# Designing a nanobody against a peptidyl-prolyl isomerase

An isoleucine on a helix offers a hydrophobic foothold among the charged and polar residues of this site. The target is a eukaryotic peptidyl-prolyl cis-trans isomerase, and the binder is a 117-residue nanobody.

Target sequence: MSSSAGNQVRASHILIKHQGSRRKASWKDPEGAIIKNTTRDSAVSQLKALHDDIISGKAKFDDLASRYSDCSSAKRGGDLGPFGKGQMQKPFEEATFALKVGEMSDIVDTDSGVHIIMRTG

Starting binder: QLQLVESGGGLVQAGGSMRLSCAASGFTLNDIVGWHRQAPGKQRELVAKIKKDSIDYDDSVKGRFTISRDNTKNTVYLQMNSLKVEDTAVYYCAAPEKKGGGSRLYWGQGTQVTVSS

Modelled complex:
């Protein structure tokens, strides 16, 4: 385990927002025109395709995050930096802490949208 | 110890055929498996992938290459027919080990395919 000292992890993620997201705008869709017309199921389908591209070796996580993530961490390849318990939405936190370093999650659902998470530290 | 091992490469004349194998040890090939190649001085590229429900090929190999899976041997194959000089590359397989809620991608060490004119 290459985690930092204490109860911290480091992770990157890809977030796809949809019409059910708490905030229906992002850096690449500032008015939410696309997000407001994206169903949750469509967002999940899009994210599954990205997941498949990563686990087949076709694409790298950070490249896809930079292009497709609705989180501002897209400009850092999806990197959120280190965080501990109590700092992220609970489903995100629980999924990340369950990963070993180098592992990628299945689809994780939060109020922000749907995610895939790569634990990096 | 988890690993992927490619085998079956070698020298072949243009127009010939060759079959590559990708065998996993320490985990089961029960999800997506990708065959990639890297020609000298070029980036590694996906040429074929197999998932439980679907098979996809790069346009440059469609009709000539066939990917298949043998679950009894925990092995994925790439049958390469009508080989061309431009198919010369190191061929790699990639596949995830999936456990619990997470997955980790593994790559083989590669097998050289050389197609002579």
């Amino acid at each position: 385990m290459s985690s930092s000292a204490g109860n911290q992890v480091r992770a990157s993620h890809i977030l796809i927002k949809h019409q059910g997201s708490r905030r229906k705008a992002s850096w690449k869709d500032p008015e939410g025109a696309i997000i407001k017309n994206t169903t949750r199921d469509s967002a999940v389908s899009q994210l599954k395709a990205l997941h498949d591209d990563i686990i087949s070796g076709k694409a790298k996580f950070d490249d896809l995050a930079s292009r497709y993530s609705d989180c501002s961490s897209a400009k850092r390849g999806g990197d959120l930096g280190p965080f501990g318990k109590g700092q992220m939405q609970k489903p995100f936190e629980e999924a990340t802490f369950a990963l070993k370093v180098g592992e990628m999650s299945d689809i994780v659902d939060t109020d922000s949208g749907v995610h895939i998470i790569m634990r990096t530290g | 110890q988890l690993q992927l091992v490619e085998s079956g490469g070698g020298l072949v004349q243009a127009g010939g055929s060759m079959r590559l194998s990708c065998a996993a040890s320490g985990f089961t090939l029960n999800d997506i498996v990708g065959w990639h190649r890297q020609a000298p001085g070029k980036q590694r590229e996906l040429v074929a992938k197999i998932k439980k429900d679907s098979i996809d090929y790069d346009d440059s190999v469609k009709g000539r290459f066939t990917i298949s899976r043998d679950n009894t041997k925990n092995t994925v194959y790439l049958q390469m027919n009508s080989l061309k000089v431009e198919d010369t590359a190191v061929y790699y397989c990639a596949a995830p080990e999936k456990k619990g809620g997470g997955s980790r991608l593994y790559w083989g060490q590669g097998t050289q395919v050389t197609v002579s004119s």

Numbering runs sequentially along each chain and follows no antibody scheme. All structures and binding changes here are computed predictions, not observations.

At the start, binder Ile32, Pro96 and Leu105 gather around that isoleucine, target Ile55. The binder's framework meets target Ser56, Gly57 and Lys58, its CDR2 lysines pair with target Asp52 and Asp53, and its CDR3 loop runs beside the target strand containing Met104.

## 1. Gly101Tyr

Binder Gly101, in CDR3, grazes target Leu99, Met104, Ser105 and Asp106. What would you expect from Gly101Tyr?

Prediction: Expect much weaker binding. No reliable bound arrangement emerges. The loop may need glycine's flexibility, or may lack room for a ring.

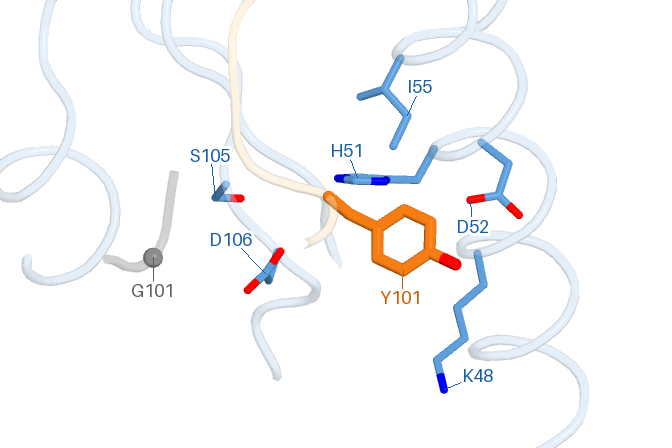
Gly101Tyr overlaid on the earlier pose, with the old residue gray, the new one orange and target residues, including His51, Ile55 and Asp106, blue. Only one of the repeated predictions is pictured each time, with dashes for its possible hydrogen bonds; some don't hold up in repeat predictions, and the text doesn't count them.

## 2. Ile32Tyr

Binder Ile32, in CDR1, rests against target Asp52, Ile55 and Ser56. Suppose Ile32Tyr were present. Would this be a poorer binder?

Prediction: Yes, a far poorer one. The candidate cannot be placed with confidence, perhaps because the long aromatic side chain fits badly against the helix.

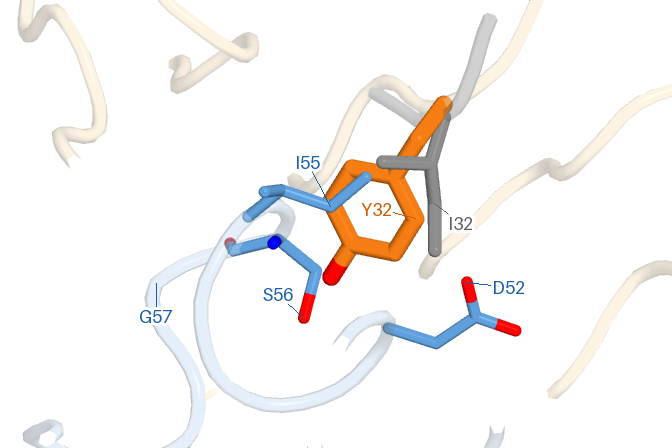
Ile32Tyr overlaid on the earlier pose, with target Asp52, Ile55, Ser56 and Gly57.

## 3. Gly102Ala

Binder Gly102, in CDR3, only brushes target Leu99, Glu103, Met104 and Ser105. If you tried Gly102Ala, what would you anticipate for binding?

Prediction: An improvement. The alanine settles against target Glu103. Its methyl group probably fills a little space and may also steady the glycine-rich loop. The mutation is carried forward in the best design so far.

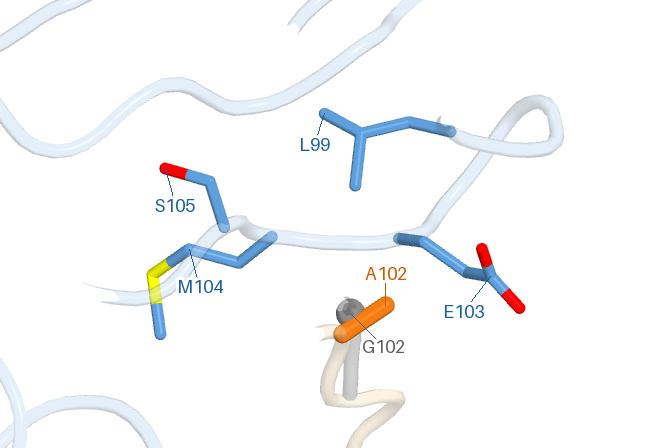
Gly102Ala with target Leu99, Glu103, Met104 and Ser105.

## 4. Arg104Leu

Binder Arg104, in CDR3, hydrogen-bonds to the backbone of target Val101 and lies across target Gly102 and Glu103. What would you expect if Arg104Leu were applied?

Prediction: Expect much weaker binding, with no dependable pose. Leucine's side chain cannot donate a hydrogen bond, and its branched shape may be a poor substitute along the strand.

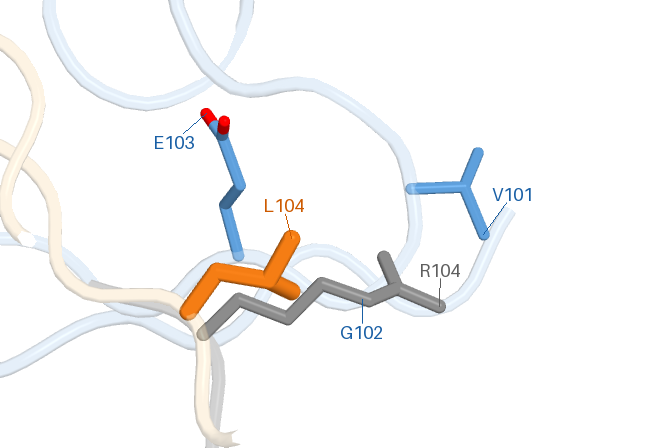
Arg104Leu with target Val101, Gly102 and Glu103.

## 5. Ser103Leu

Binder Ser103, in CDR3, shares a backbone-to-backbone hydrogen bond with target Met104. Would Ser103Leu make a poorer binder?

Prediction: Yes, much poorer, and no convincing complex forms. Backbone pairing holds the chains close together, which may leave too little room for leucine.

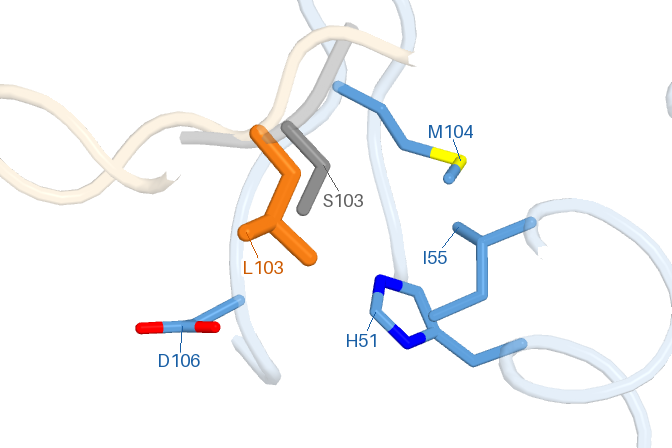
Ser103Leu with target His51, Ile55, Met104 and Asp106.

## 6. Arg104Lys

Binder Arg104 reaches the backbone of target Val101 while covering target Gly102 and Glu103. If you tried Arg104Lys, what would you anticipate?

Prediction: A steep decline, with no trustworthy pose. Positive charge alone appears insufficient. Arginine's flat guanidinium group offers a reach and hydrogen-bonding geometry that lysine's amine may not reproduce.

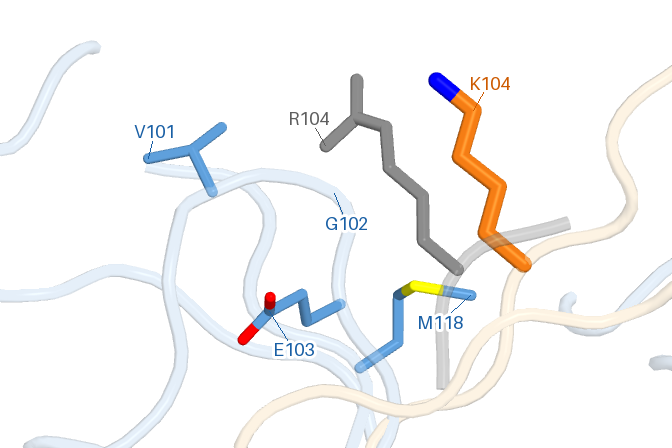
Arg104Lys overlaid on the earlier pose, with target Val101, Gly102, Glu103 and Met118.

## 7. Ile32His

Binder Ile32 sits on the target helix at Asp52, Ile55 and Ser56. What would you expect from Ile32His?

Prediction: Expect much weaker binding. Histidine touches the same residues, so the contacts alone do not explain the loss. As with tyrosine, a flat, more polar ring may suit this surface less well than an aliphatic side chain.

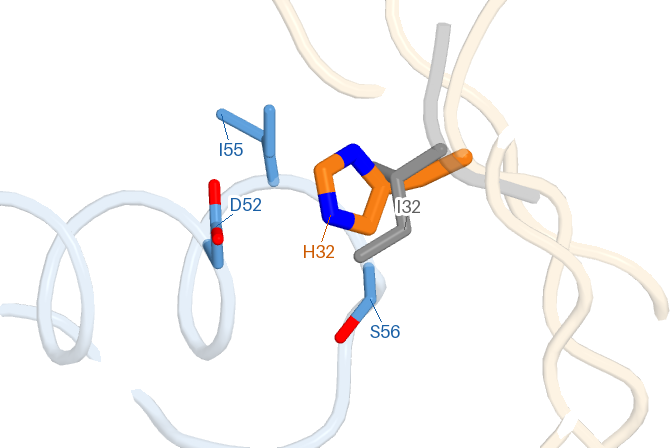
Ile32His with target Asp52, Ile55 and Ser56.

## 8. Gly34Gln

Binder Gly34, in CDR1, makes only glancing contact with target Ser56. Suppose Gly34Gln were present. Would binding suffer?

Prediction: Yes, severely. The candidate finds no well-defined position on the target. Glutamine probably crowds the space between binder Ile32 and His36, where target Ser56 sits.

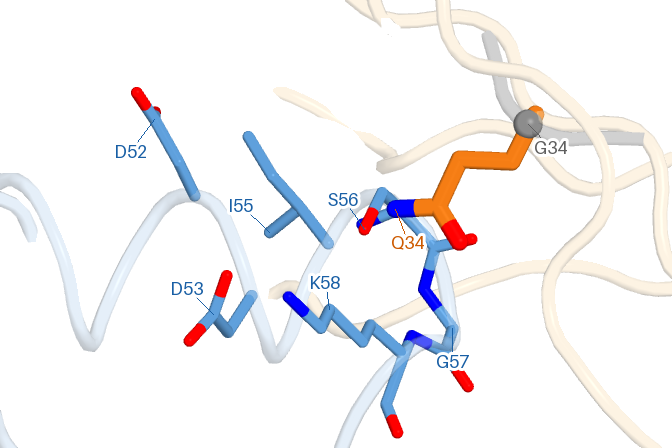
Gly34Gln overlaid on the earlier pose, with target residues including Ile55, Ser56 and Gly57.

## 9. Ser103Thr

Binder Ser103 pairs through its backbone with target Met104. What outcome would you anticipate for Ser103Thr?

Prediction: A large decline. Threonine keeps the hydrogen bond and adds contact with target Ile55, so no lost interaction accounts for the result. Its extra methyl group may strain a close fit, in keeping with the leucine candidate here.

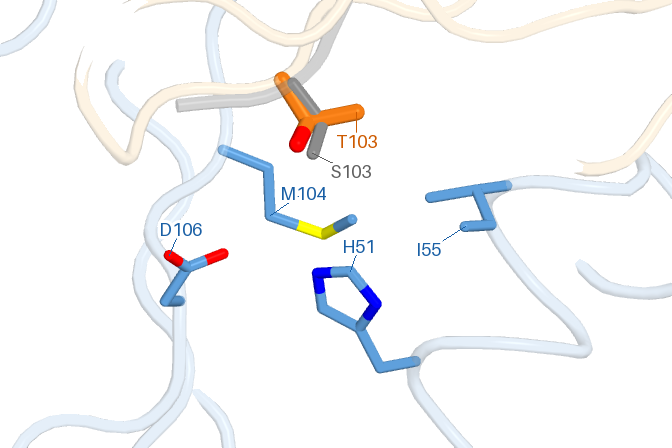
Ser103Thr with target His51, Ile55, Met104 and Asp106.

## 10. Arg104Tyr

Binder Arg104 lies along target Gly102 and Glu103 and bonds to the backbone of target Val101. What would you expect from Arg104Tyr?

Prediction: Expect far weaker binding, without a reliable pose. Tyrosine can donate a hydrogen bond, but its rigid, uncharged ring probably cannot follow arginine's path.

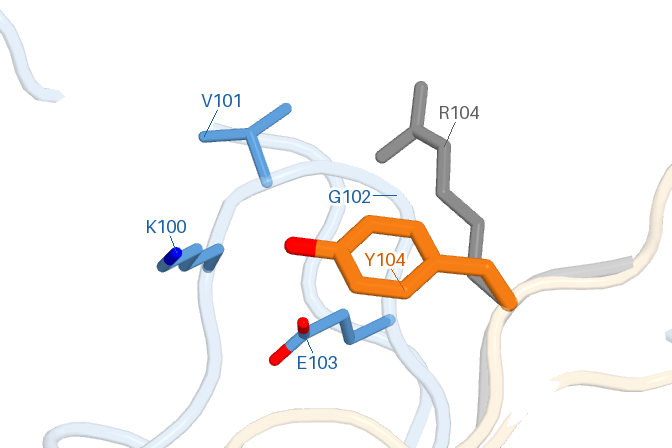
Arg104Tyr overlaid on the earlier pose, with target Lys100, Val101, Gly102 and Glu103.

## 11. Ala94Thr

Binder Ala94, at the base of CDR3, skims target Ser56 and Gly57. Would Ala94Thr make a poorer binder?

Prediction: Yes, a far poorer one. The pose shifts, and threonine makes no lasting target contact. Binder Ser103 gains a hydrogen bond to target His51, and binder Arg104 gains a salt bridge to target Glu103 but loses its bond to target Val101. Binder His36 and Trp107 both leave target Gly57. The added bulk seems to unseat the framework, at a cost the new contacts do not repay.

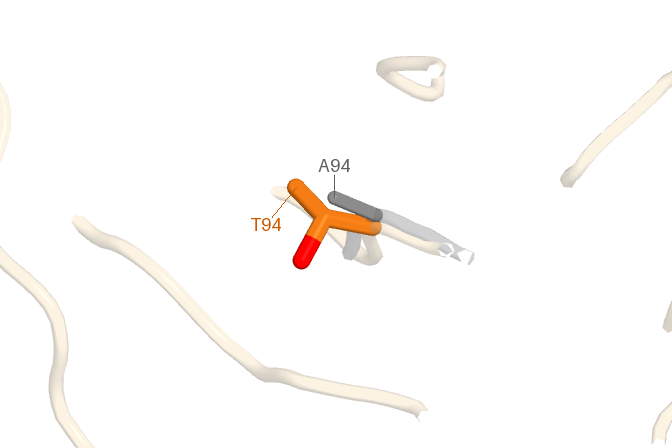
Ala94Thr with the old binder overlaid on the new pose and no target residue near enough to draw.

## 12. Lys99Arg

Binder Lys99, in CDR3, has no persistent contact with the target. If you tried Lys99Arg, what would you anticipate?

Prediction: An improvement. Arginine hydrogen-bonds to the backbone of target Ala98, leans on target Lys100 and forms a salt bridge with target Glu103. These gains apparently outweigh having like charges nearby: the arginine is close to target Lys100, and binder Glu97 now approaches target Glu103. Lys99Arg joins Gly102Ala in the best design so far.

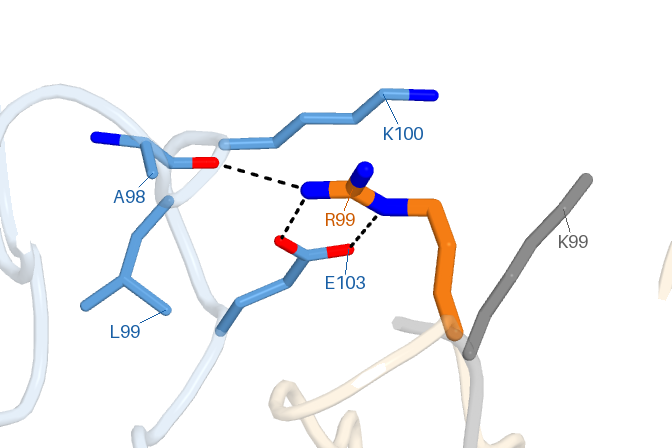
Lys99Arg with target Ala98, Leu99, Lys100 and Glu103.

## 13. Ser103Ile

In the Gly102Ala/Lys99Arg design, binder Ser103 still pairs with the backbone of target Met104. What would you expect from Ser103Ile?

Prediction: Expect much weaker binding. The backbone bond survives, so the cause seems to lie elsewhere. Leucine, threonine and isoleucine are all larger and more hydrophobic than serine, suggesting a preference for a small polar residue.

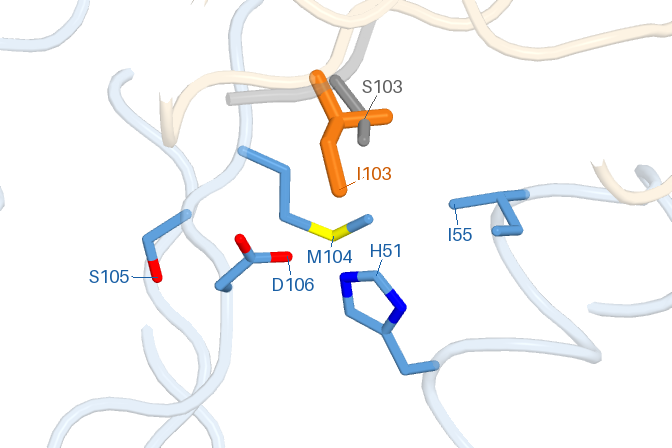
Ser103Ile with target His51, Ile55, Met104, Ser105 and Asp106.

## 14. Pro96Gly

Binder Pro96, in CDR3, presses against target Ile55. Suppose Pro96Gly were present. Would this be a poorer binder?

Prediction: Yes, a poorer one. Glycine scarcely reaches target Ile55, although binder Ser103 now makes contact there. Removing the ring probably costs both hydrophobic packing and loop rigidity.

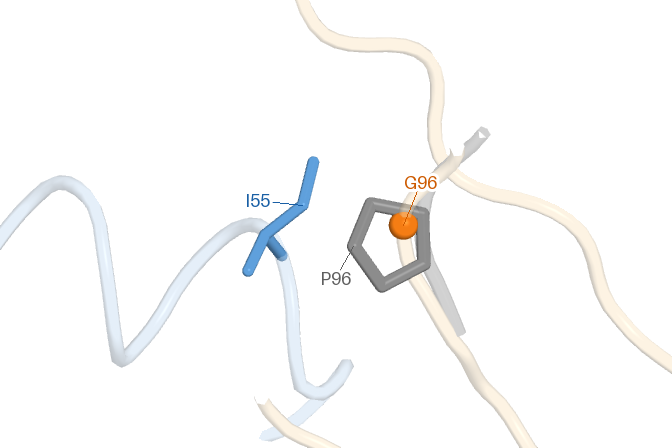
Pro96Gly with target Ile55.

## 15. Ile32Pro

In the best design so far, binder Ile32 contacts target Ile55 and Ser56. What would you anticipate from Ile32Pro?

Prediction: A sharp decline, leaving the pose uncertain. Proline is nonpolar, but it is shorter and constrains the backbone. Together with tyrosine and histidine, it suggests that isoleucine's particular shape matters.

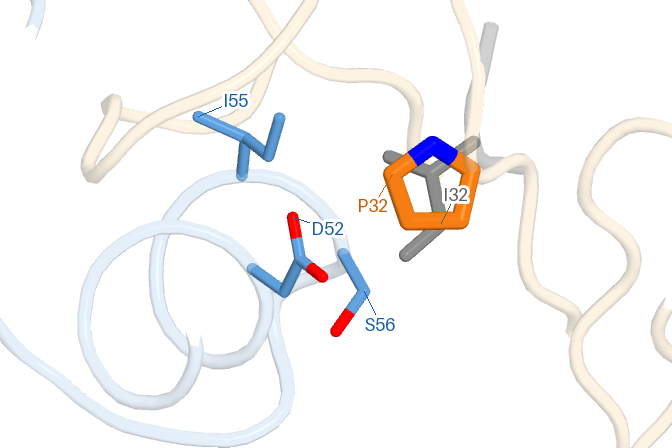
Ile32Pro overlaid on the earlier pose, with target Asp52, Ile55 and Ser56.

## 16. Asn30Asp

Binder Asn30, in CDR1, makes no sustained target contact. What would you expect if Asn30Asp were applied?

Prediction: Expect roughly unchanged binding. Aspartate does not engage the target either, and its charge is probably too distant to matter. The mutation is not kept.

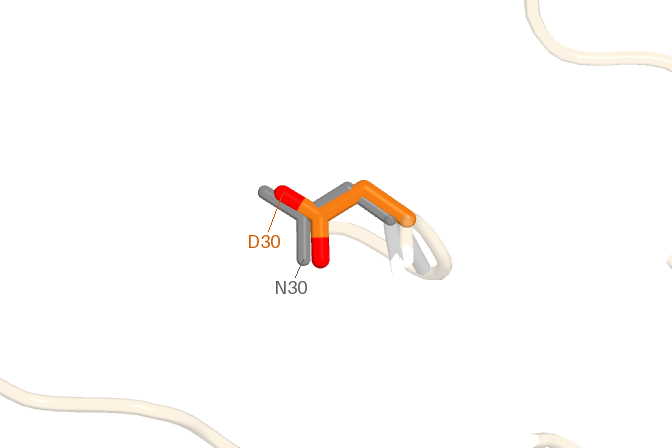
Asn30Asp, with no target residue near enough to draw.

## 17. Arg104Asn

Binder Arg104 retains its bond to target Val101 and its contacts with target Gly102 and Glu103. Would Arg104Asn make a poorer binder?

Prediction: Yes, a poorer one. Asparagine loses the bond and only brushes target Gly102 and Glu103, probably because it is too short. The loss is milder than with earlier replacements here, but binder Arg99 is now present, so the difference cannot be assigned to asparagine alone.

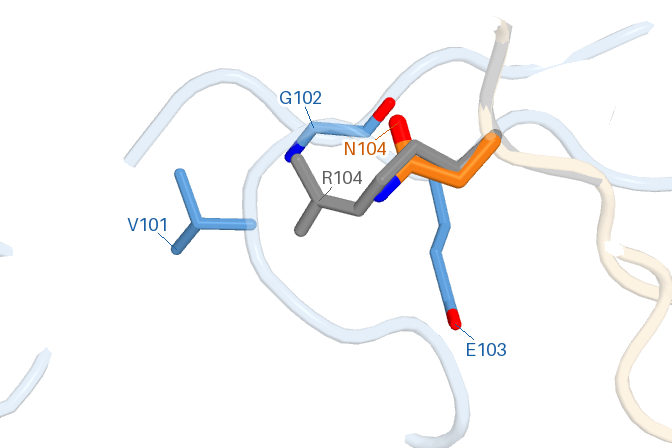
Arg104Asn with target Val101, Gly102 and Glu103.

## 18. Lys98Arg

Binder Lys98, in CDR3, pairs with target Asp106 in the starting design but now only grazes target His51 and Ile55. If you tried Lys98Arg, what would you anticipate?

Prediction: Essentially no change. Arginine forms a salt bridge with target Asp106, but the cost of shedding water and ordering a long side chain may cancel the benefit. Lysine stays.

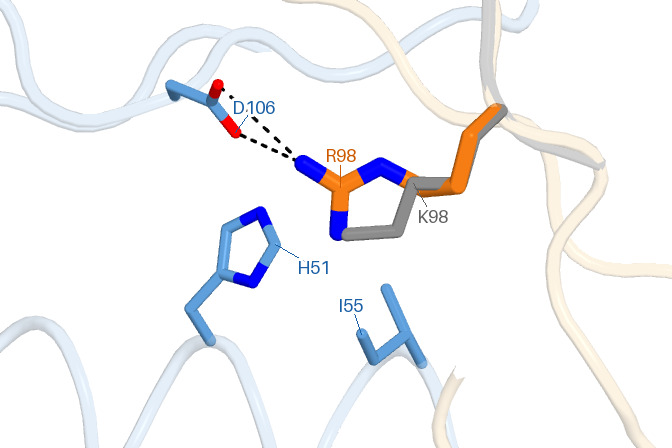
Lys98Arg with target His51, Ile55 and Asp106.

## 19. Arg104Tyr

Binder Arg104 bonds to target Val101 and covers target Gly102 and Glu103. What would you expect from Arg104Tyr now that the binder carries Arg99?

Prediction: Expect far weaker binding, again with no credible pose. The contacts made by binder Arg99 do not rescue tyrosine, which supports the idea that its ring fits this position poorly.

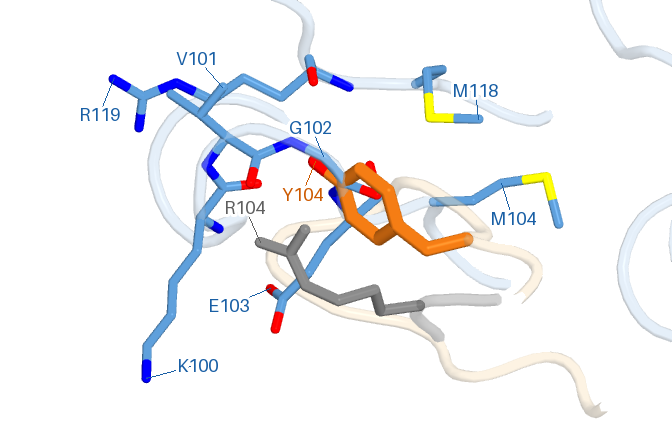
Arg104Tyr overlaid on the earlier pose, with target residues including Val101, Gly102, Glu103 and Met104.

## The resulting design

The best design overall is Gly102Ala/Lys99Arg. It has a confidently modelled interface and is predicted to bind far better than the starting nanobody.

Final binder: QLQLVESGGGLVQAGGSMRLSCAASGFTLNDIVGWHRQAPGKQRELVAKIKKDSIDYDDSVKGRFTISRDNTKNTVYLQMNSLKVEDTAVYYCAAPEKRGGASRLYWGQGTQVTVSS

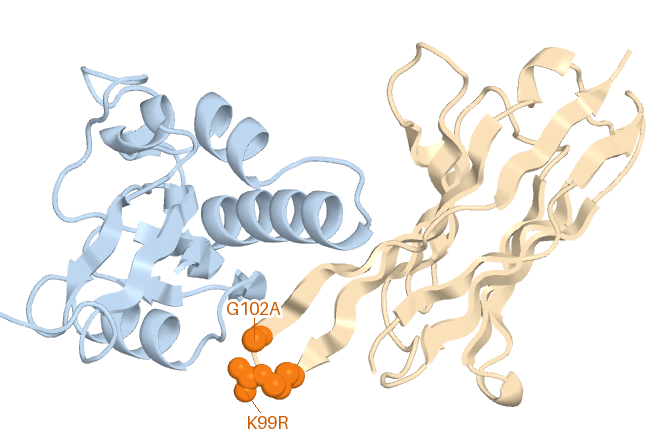
The whole final complex, with the target pale blue, the binder pale orange and the side chains changed by Gly102Ala/Lys99Arg as orange spheres.

## What this target wants from a binder

At the helix, the predictions favor compact nonpolar packing around target Ile55, supplied by binder Ile32, Pro96 and Leu105. Nearby, binder Gly34 and Ala94 seem best left small. Binder His36, Leu46, Lys49 and Trp107 cover target Ser56 through Lys58, and binder Lys51 pairs with target Asp52, though these positions, like Leu105, are never varied.

Along the strand, the predictions favor small residues that let the backbones meet. Binder Gly101 hydrogen-bonds to target Asp106, binder Ser103 does so to target Met104, and binder Ala102 rests on target Glu103. On either side, arginine is preferred to lysine at binder positions 99 and 104, where it reaches the backbone of target Ala98 and Val101 respectively.

The predictions argue against adding bulk at binder positions 34, 94, 101 and 103, placing a ring at 32, removing the ring at 96 or replacing Arg104. They also caution against trusting a new contact on its own, since extra packing or another salt bridge can accompany unchanged or much weaker predicted binding.